# Substitutions in a nanobody designed against UPF0102 protein CLOHIR_01188

The target was the UPF0102 protein CLOHIR_01188, from Clostridia.

Target sequence: MNNVEKGKIGEDIALEFLKKKGATIKERNFRGRFGEIDIIAFFNTTEIVFIEVKSRSSCRYGFPAEAVGKSKQNKIRKTAEEYIMKNNLHRVSIRFDVVEIYMNDKKIRHIVNAF

Starting nanobody, numbered sequentially along its chain: EVQLQASGGGLVQAGGSLRLSCAASRSNISSYITGWYRQAPGKQRELVASIGWSGVTYYPDSVKGRFAISRDNAENTVYLQMNSLKPEDTAVYYCNTFKNGGDGFWGQGTQVTVSS

In silico complex, binder last:
């Protein structure tokens, strides 16, 4: 299974995991001027969550110290602002999460407010 | 609670320019997403420009390329530069801010009239 196939499977797993936790999925693979956001969801009527999905083979040697690098964090923040302004989302709070999928371990790590 | 003062409206000939100002007090404007809206008689209020806390801007197609929004953090002010004005840009212009998880705040409107 190549990395593109792992990424697509990982996103599908993350999406189902988020739905089971009560999320309403608003958009997948939103592309803006500054980057892309994998999943955009509401967990309640007033909180929008921008989610980066990381598909990995194993967590055998522990977890990375930082799930998303600062350059990518900045691109995600700018892309989220673009989404909010485009959709006129005035009264929602904003959260950035990471969902890590460990394919070989069949494990999901959900990092709330990752950045 | 942020307070907003919109100014800079007036009468201008078609093809001309105006600069609107939205001055904030009691809070830093950089903590908010700020938008300029307009409302012509008999029409609904519509967004014409917005700027986010990181400086990202958004424009609808009707004004893209003619209007520019900017923020001056030292002056605690958001500006709307309006160029190549057309009679259809005639409206009352309002600025509005909102903060992540908070209520929005509106400034008073400023009239822009573009004569042919």

All structures and effects described here were computed predictions, and none was verified by experiment.

## Mutant 1: Gly52Ser

Gly52Ser, in the binder's CDR2, was expected to raise affinity for the target. Glycine had only grazed target Glu81 and Met85, two helix residues one turn apart. Serine packed against both and formed a hydrogen bond with Glu81.

Binder Trp53 and Ser54 lost their backbone hydrogen bonds to the same glutamate, but a small hydroxyl-bearing side chain that filled the gap apparently outweighed that cost. Ser52 was carried forward.

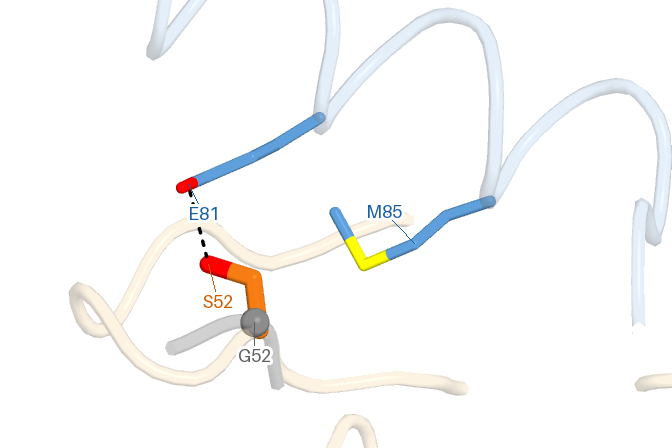
Gly52Ser beside target Glu81 and Met85, with the old side chain in gray, the new one in orange and target residues in blue. Throughout, dashed lines are the polar contacts of just the one model drawn; the description keeps to bonds found in a majority of the models.

## Mutant 2: Ser54Asn, Tyr58Asp and Asn100Asp

Once Ser54Asn, Tyr58Asp and Asn100Asp were introduced, the nanobody was predicted to bind far more weakly than the best design so far. In CDR2, Ser54 had hydrogen-bonded to target Glu81, and Tyr58 had rested against target Met85 and Lys86. In CDR3, Asn100 had touched target Ser93 and Ile94, hydrogen-bonding to the latter's backbone.

The mutant could not be placed reliably and was dropped. Losing an aromatic surface or burying new carboxylates could each have contributed.

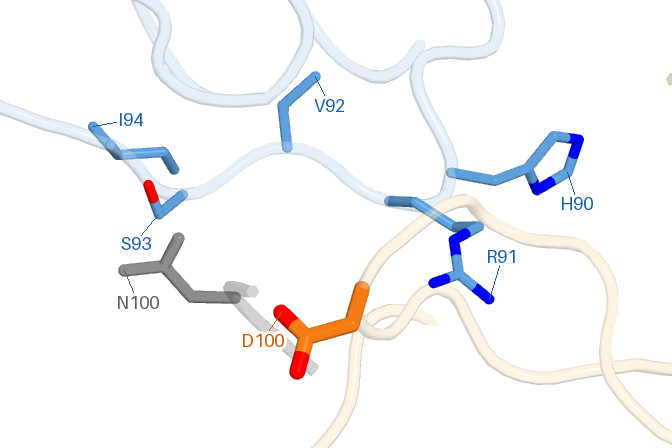
Asn100Asp, overlaid on the earlier design's pose, beside target residues His90 through Ile94.

## Mutant 3: Ile33Asn

Ile33Asn, in CDR1, was predicted to be unfavorable for binding. Isoleucine had made a hydrophobic contact with target Met85. The new arrangement was uncertain, but a polar amide was probably a poorer partner for methionine, despite its similar size. Ile33 stayed.

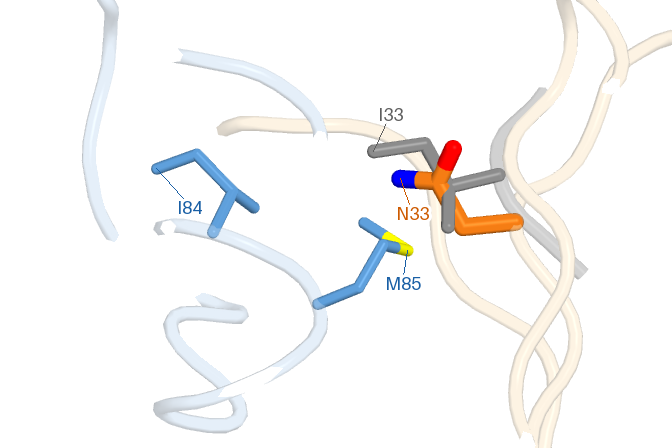
Ile33Asn near target Ile84 and Met85.

## Mutant 4: Tyr58Arg

Predicted affinity for the Tyr58Arg variant went down sharply. The CDR2 tyrosine had offered a broad ring to target Met85 and Lys86, whereas arginine yielded no dependable complex. Loss of that packing was a likely cause, perhaps compounded by a positive charge beside the target's lysine. Tyr58 was retained.

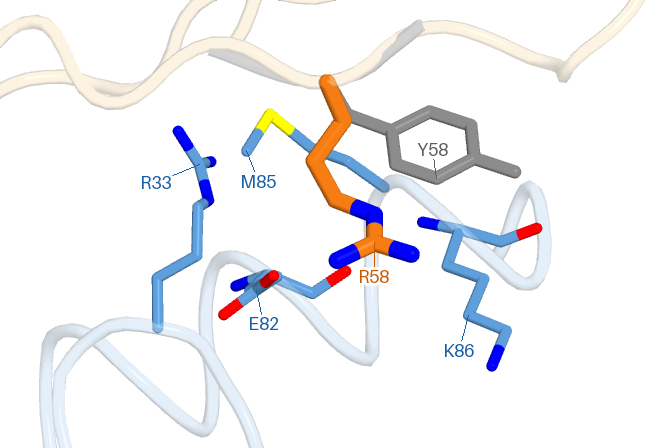
Tyr58Arg, superimposed on the earlier design's pose, with target Arg33, Glu82, Met85 and Lys86.

## Mutant 5: Val56Leu

As a result of Val56Leu, much of the predicted affinity was lost. This CDR2 valine had nestled against target Phe34, Lys78 and Met85. Leucine is also hydrophobic, but it is longer and branches farther from the backbone, so it may have fitted poorly. No trustworthy binding geometry emerged, and the substitution was discarded.

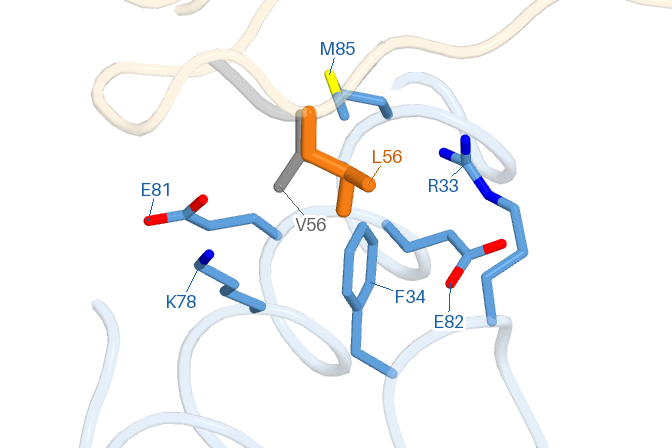
Val56Leu, laid onto the earlier design's pose, among target residues including Phe34, Lys78 and Met85.

## Mutant 6: Trp53Lys, Tyr58Gln and Phe98Tyr

The variant carrying Trp53Lys, Tyr58Gln and Phe98Tyr had far lower computed affinity than the best design so far. Three of the binder's aromatic contacts were altered together: Trp53 with target Glu81 and Ile94, Tyr58 with target Met85 and Lys86, and CDR3's Phe98 with target Leu89 and His90.

Exchanging two CDR2 rings for flexible polar chains plausibly cost packing, although the new contacts could not be established. None of the three was kept.

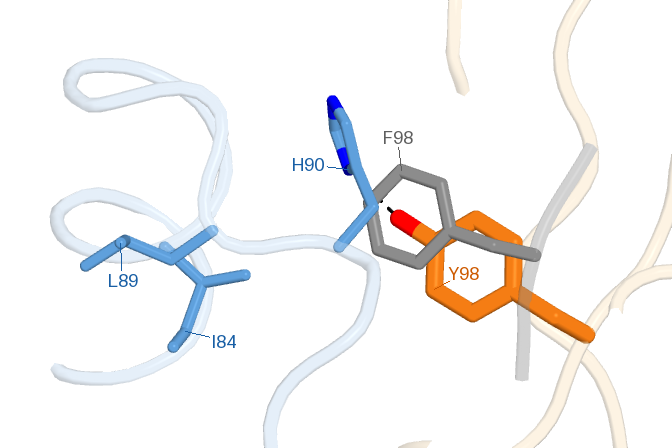
Phe98Tyr beside target Ile84, Leu89 and His90.

## Mutant 7: Val56Phe, Tyr58Leu and Gly102Asp

Val56Phe, Tyr58Leu and Gly102Asp in the binder were expected to lower affinity greatly. Val56 and Tyr58 had both leaned on target Met85, while Gly102 in CDR3 had only brushed target His90 and Arg91. Enlarging one CDR2 side chain and shrinking the other may have spoiled their fit to the helix. The mutant lacked a convincing bound structure and was set aside.

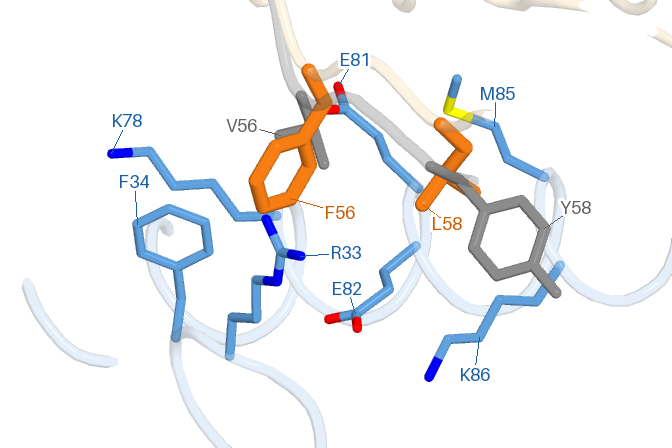
Val56Phe and Tyr58Leu among target residues including Phe34, Lys78, Met85 and Lys86.

## Mutant 8: Phe98Asn

With Phe98Asn introduced, the nanobody became a much weaker binder in the prediction. The CDR3 phenyl ring had lain against Leu89 and His90 in a target loop, a surface that the smaller, polar asparagine probably could not cover. Where the mutant would sit was unclear, and the substitution was rejected.

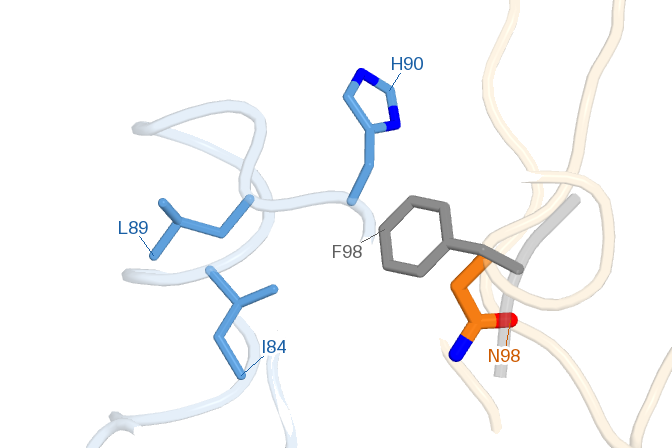
Phe98Asn, overlaid on the earlier design's pose, with target Ile84, Leu89 and His90.

## Mutant 9: Thr57Ser and Tyr58Trp

Thr57Ser and Tyr58Trp, both in CDR2, were together predicted to be strongly unfavorable for binding. Thr57 had made a backbone hydrogen bond with target Arg33, which serine could in principle preserve. Tryptophan may have been too bulky for tyrosine's place against target Met85 and Lys86, but no reliable structure or single substitution tested that idea. Both changes were dropped.

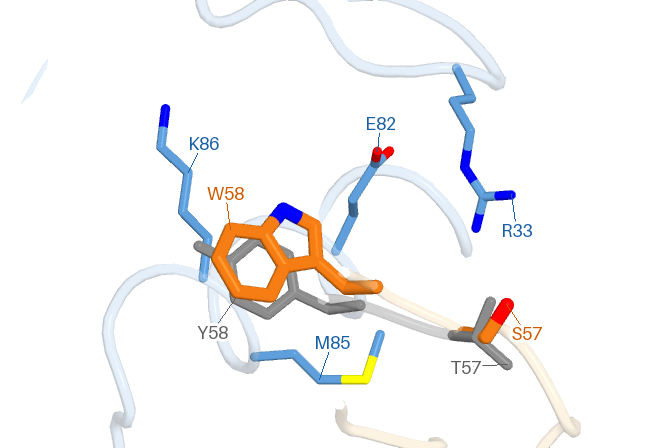
Tyr58Trp and Thr57Ser with target Arg33, Glu82, Met85 and Lys86.

## Mutant 10: Asp103Ser

Predicted affinity for the Asp103Ser variant fell steeply. This CDR3 aspartate had formed a salt bridge with target Arg91, which neutral serine cannot reproduce. The missing charge pair was the simplest explanation, though the mutant's own contacts remained unresolved. Asp103 was kept.

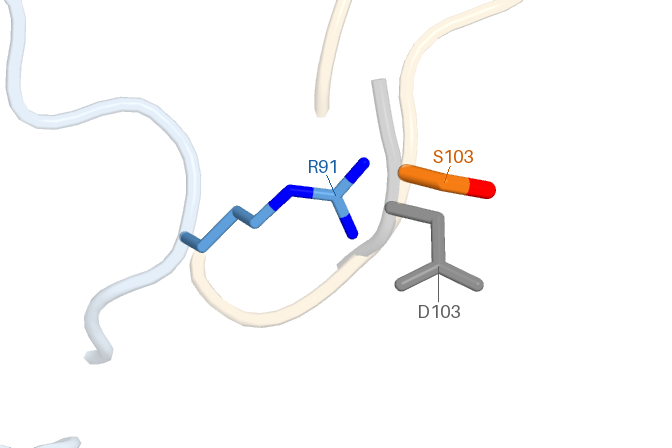
Asp103Ser next to target Arg91.

## Mutant 11: Val56Gly

Val56Gly resulted in a large loss of computed affinity. It removed the side chain that had met target Phe34, Lys78 and Met85, and may also have loosened CDR2. No well-defined complex was obtained. Since both leucine and glycine fared badly, the site seemed to call for valine's particular size and shape, and Val56 stayed.

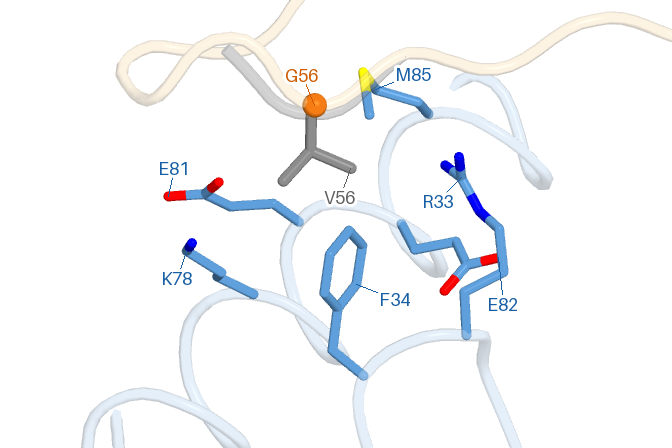
Val56Gly, superimposed on the earlier design's pose, among target residues including Phe34, Lys78 and Met85.

## Mutant 12: Gly101Gln

Compared with the best design so far, the Gly101Gln variant had higher predicted affinity. This CDR3 position gave up a backbone-to-backbone hydrogen bond with target Val92 and instead packed against target His90.

Its neighbors changed too. Binder Phe98 gained contact with target Met85 and Asn88, while binder Asn100 lost its packing against target Ser93 and Ile94. The benefit may therefore have come from the loop resettling as much as from the new side chain. Gln101 joined Ser52 in the best design so far.

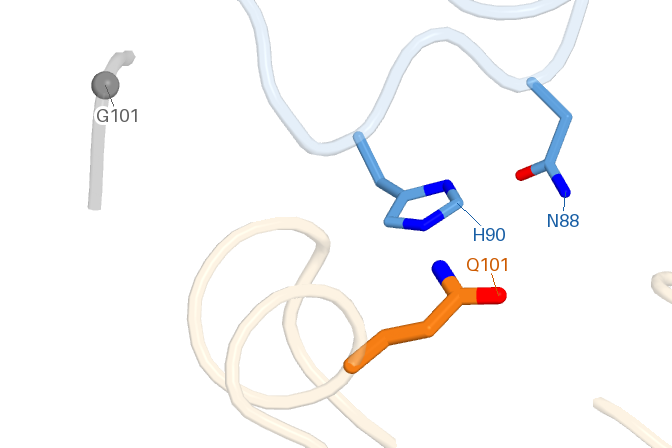
Gly101Gln near target Asn88 and His90, with the old binder laid onto the new pose.

## Mutant 13: Trp53Phe and Gly102Leu

Trp53Phe and Gly102Leu were expected to reduce affinity for the target severely. Phenylalanine may have been too small to span target Glu81 and Ile94 as Trp53 had. Leucine, meanwhile, added hydrophobic bulk where Gly102 had skimmed the target's polar His90 and Arg91. The complex was too uncertain to distinguish these possibilities, and neither change was adopted.

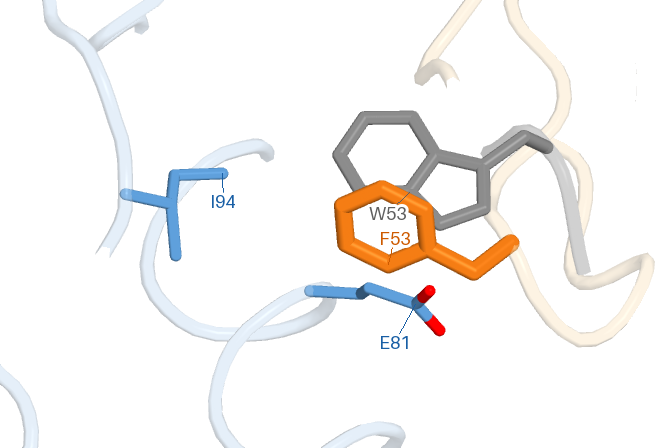
Trp53Phe with target Glu81 and Ile94.

## Mutant 14: Thr57Gln, Tyr58Ile and Gly102Tyr

Once Thr57Gln, Tyr58Ile and Gly102Tyr were introduced, modelled binding became weaker. Locally, little looked amiss. Gln57 kept the backbone hydrogen bond with target Arg33, Ile58 touched target Glu82 as well as Met85 and Lys86, and Tyr102 settled against target His90 and Arg91, which glycine had hardly reached.

Elsewhere, however, binder Ser50 lost its packing with target Met85, and binder Phe98 with target Ile84 and Asn88. The added contacts apparently came at the expense of the wider fit, and the mutant was not kept.

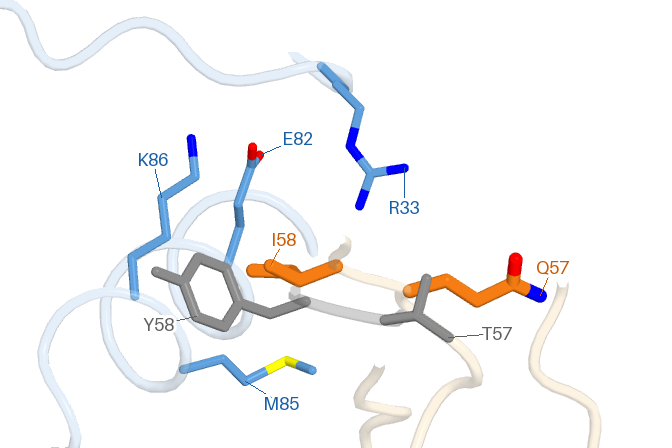
Tyr58Ile and Thr57Gln beside target Arg33, Glu82, Met85 and Lys86.

## Mutant 15: Ile51Phe, Ser54Leu and Gly102Ile

The combination of Ile51Phe, Ser54Leu and Gly102Ile was computed to be highly unfavorable for binding. Ile51 in CDR2 had made only glancing contact with target Met85, as had Gly102 with target His90 and Arg91. Ser54 had hydrogen-bonded to target Glu81, which a leucine side chain cannot do. That loss or the added bulk could have been responsible, but no clear binding mode emerged. All three were discarded.

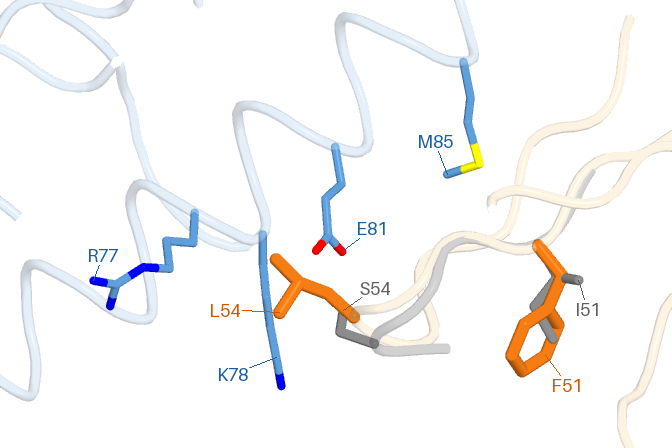
Ser54Leu and Ile51Phe, overlaid on the earlier design's pose, with target Arg77, Lys78, Glu81 and Met85.

## Mutant 16: Ser50Gly and Gly102Lys

Predicted affinity for the variant with Ser50Gly and Gly102Lys went up. In CDR2, removing the serine side chain left only marginal contact with target Met85. In CDR3, lysine turned glycine's faint contact with target His90 and Arg91 into real packing.

Charge attraction would not explain a lysine beside an arginine, so any benefit there perhaps came from its long aliphatic stem. Neither substitution was tested alone, and both were carried forward.

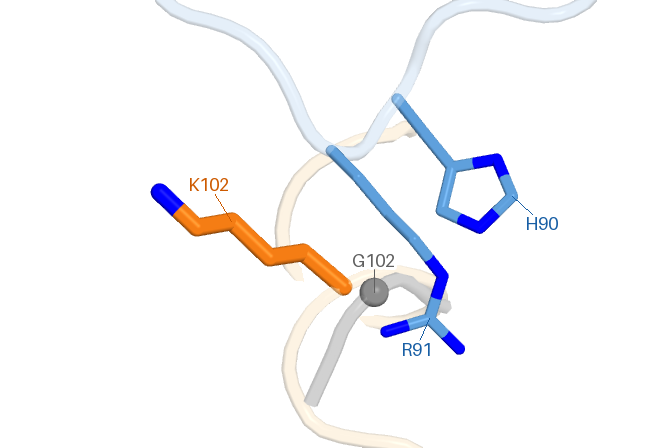
Gly102Lys beside target His90 and Arg91.

## Mutant 17: Ser54Arg, Tyr58Asn and Phe98Asn

As a result of Ser54Arg, Tyr58Asn and Phe98Asn, a great deal of predicted affinity was lost. The mutant gave up the serine that bonded to target Glu81 and the ring that covered target Met85 and Lys86. It also lost Phe98, which by then contacted target Ile84, Met85, Asn88, Leu89 and His90.

Its placement was unreliable, but the outcome was consistent with the earlier effect of Phe98Asn alone. The best design so far was unchanged.

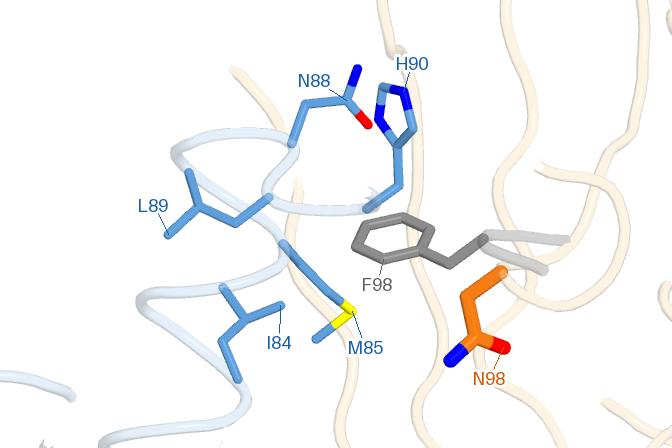
Phe98Asn, laid onto the earlier design's pose, with target Ile84, Met85, Asn88, Leu89 and His90.

## Mutant 18: Phe98Tyr, Asn100Leu and Gly104Glu

The CDR3 variant with Phe98Tyr, Asn100Leu and Gly104Glu had higher computed affinity than the best design so far. Tyr98 packed less widely than phenylalanine had, but stayed against target His90 and added a hydrogen bond to the backbone of target Leu89.

Asn100 and Gly104 had lacked stable contacts in the preceding design. Leu100 now met the hydrophobic target Ile84 and formed backbone-to-backbone hydrogen bonds with target Arg91 and Val92. Glu104 both packed against and hydrogen-bonded to target His90.

Binder Gln101 switched from target His90 to Ser93, binder Val56 gained contact with target Glu81, and binder Asp103 recovered its salt bridge with target Arg91, which had lapsed along the way. No single substitution could be credited, and all three were kept. The outcome suggested that Phe98Tyr had not been the main problem in mutant 6.

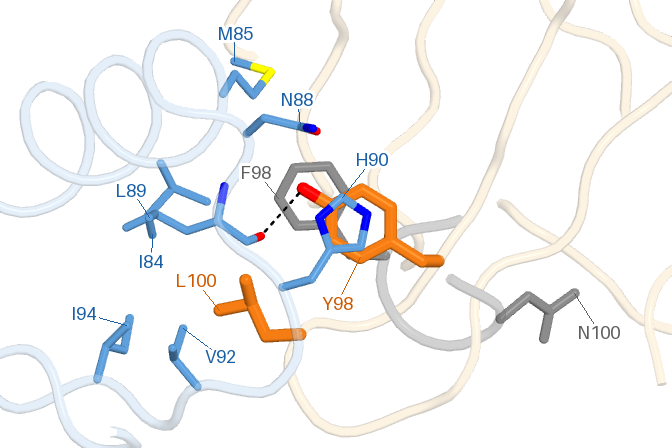
Phe98Tyr and Asn100Leu among target residues including Ile84, Leu89, His90 and Val92.

## Mutant 19: Gly50Tyr

Gly50Tyr in the binder was expected to lower affinity drastically. Glycine had scarcely reached target Met85, but light contact need not mean spare room. Serine and glycine had both been accommodated at this CDR2 position, so a large ring probably crowded the interface. No credible complex was available to confirm this, and Gly50 remained.

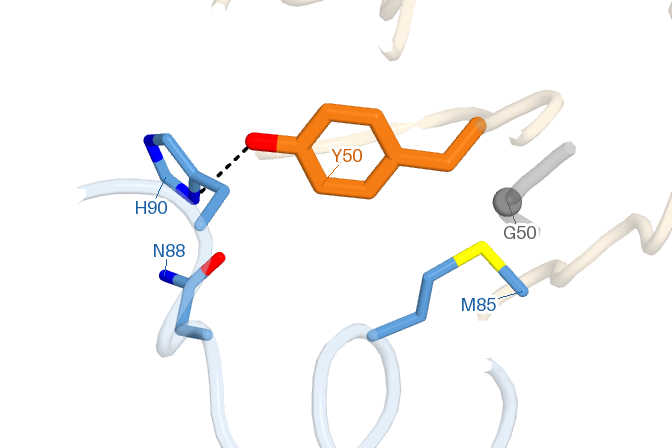
Gly50Tyr near target Met85, Asn88 and His90.

## The final design

The best design overall was mutant 18, with far higher predicted affinity than the starting nanobody. It carried Ser50Gly, Gly52Ser, Phe98Tyr, Asn100Leu, Gly101Gln, Gly102Lys and Gly104Glu.

Final sequence: EVQLQASGGGLVQAGGSLRLSCAASRSNISSYITGWYRQAPGKQRELVAGISWSGVTYYPDSVKGRFAISRDNAENTVYLQMNSLKPEDTAVYYCNTYKLQKDEFWGQGTQVTVSS

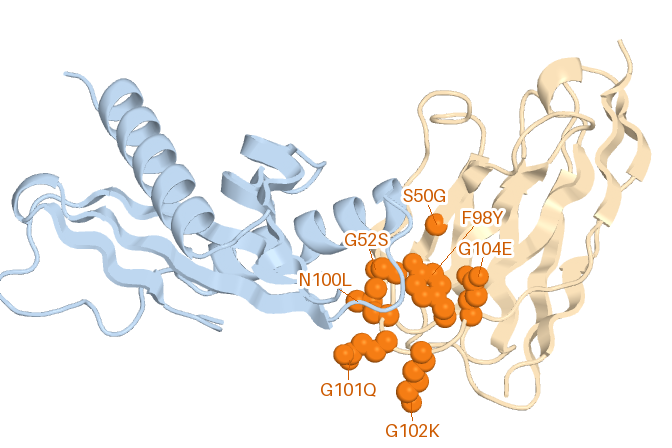
The whole final complex, with the target in pale blue, the binder in pale orange and side chains that differ from the start as orange spheres.

## What this target wants from a binder

Along the target helix, the predictions favored small hydrogen-bonding side chains around Glu81, supplied by binder Ser52 and Ser54. They also favored hydrophobic cover for target Met85 from binder Ile33 and Tyr58. The binder's compact Val56 fitted against target Lys78 and Glu81, and its large Trp53 spanned target Glu81, Ile84 and Ile94.

At the adjoining target loop, the favored binder had an aromatic residue at position 98 against target His90 and an acidic one at 103 opposite target Arg91. Binder Gln101 helped on its own, while hydrophobic Leu100 and hydrogen-bonding Glu104 were favored as a set with Tyr98, and Lys102 as a pair with Gly50.

In the binder, the predictions argued against a bulky ring at position 50, resizing Val56, placing asparagine at 33 or 98, and removing the charge at 103. Every mutant that replaced Tyr58 also lost predicted affinity, although only arginine was tested there alone.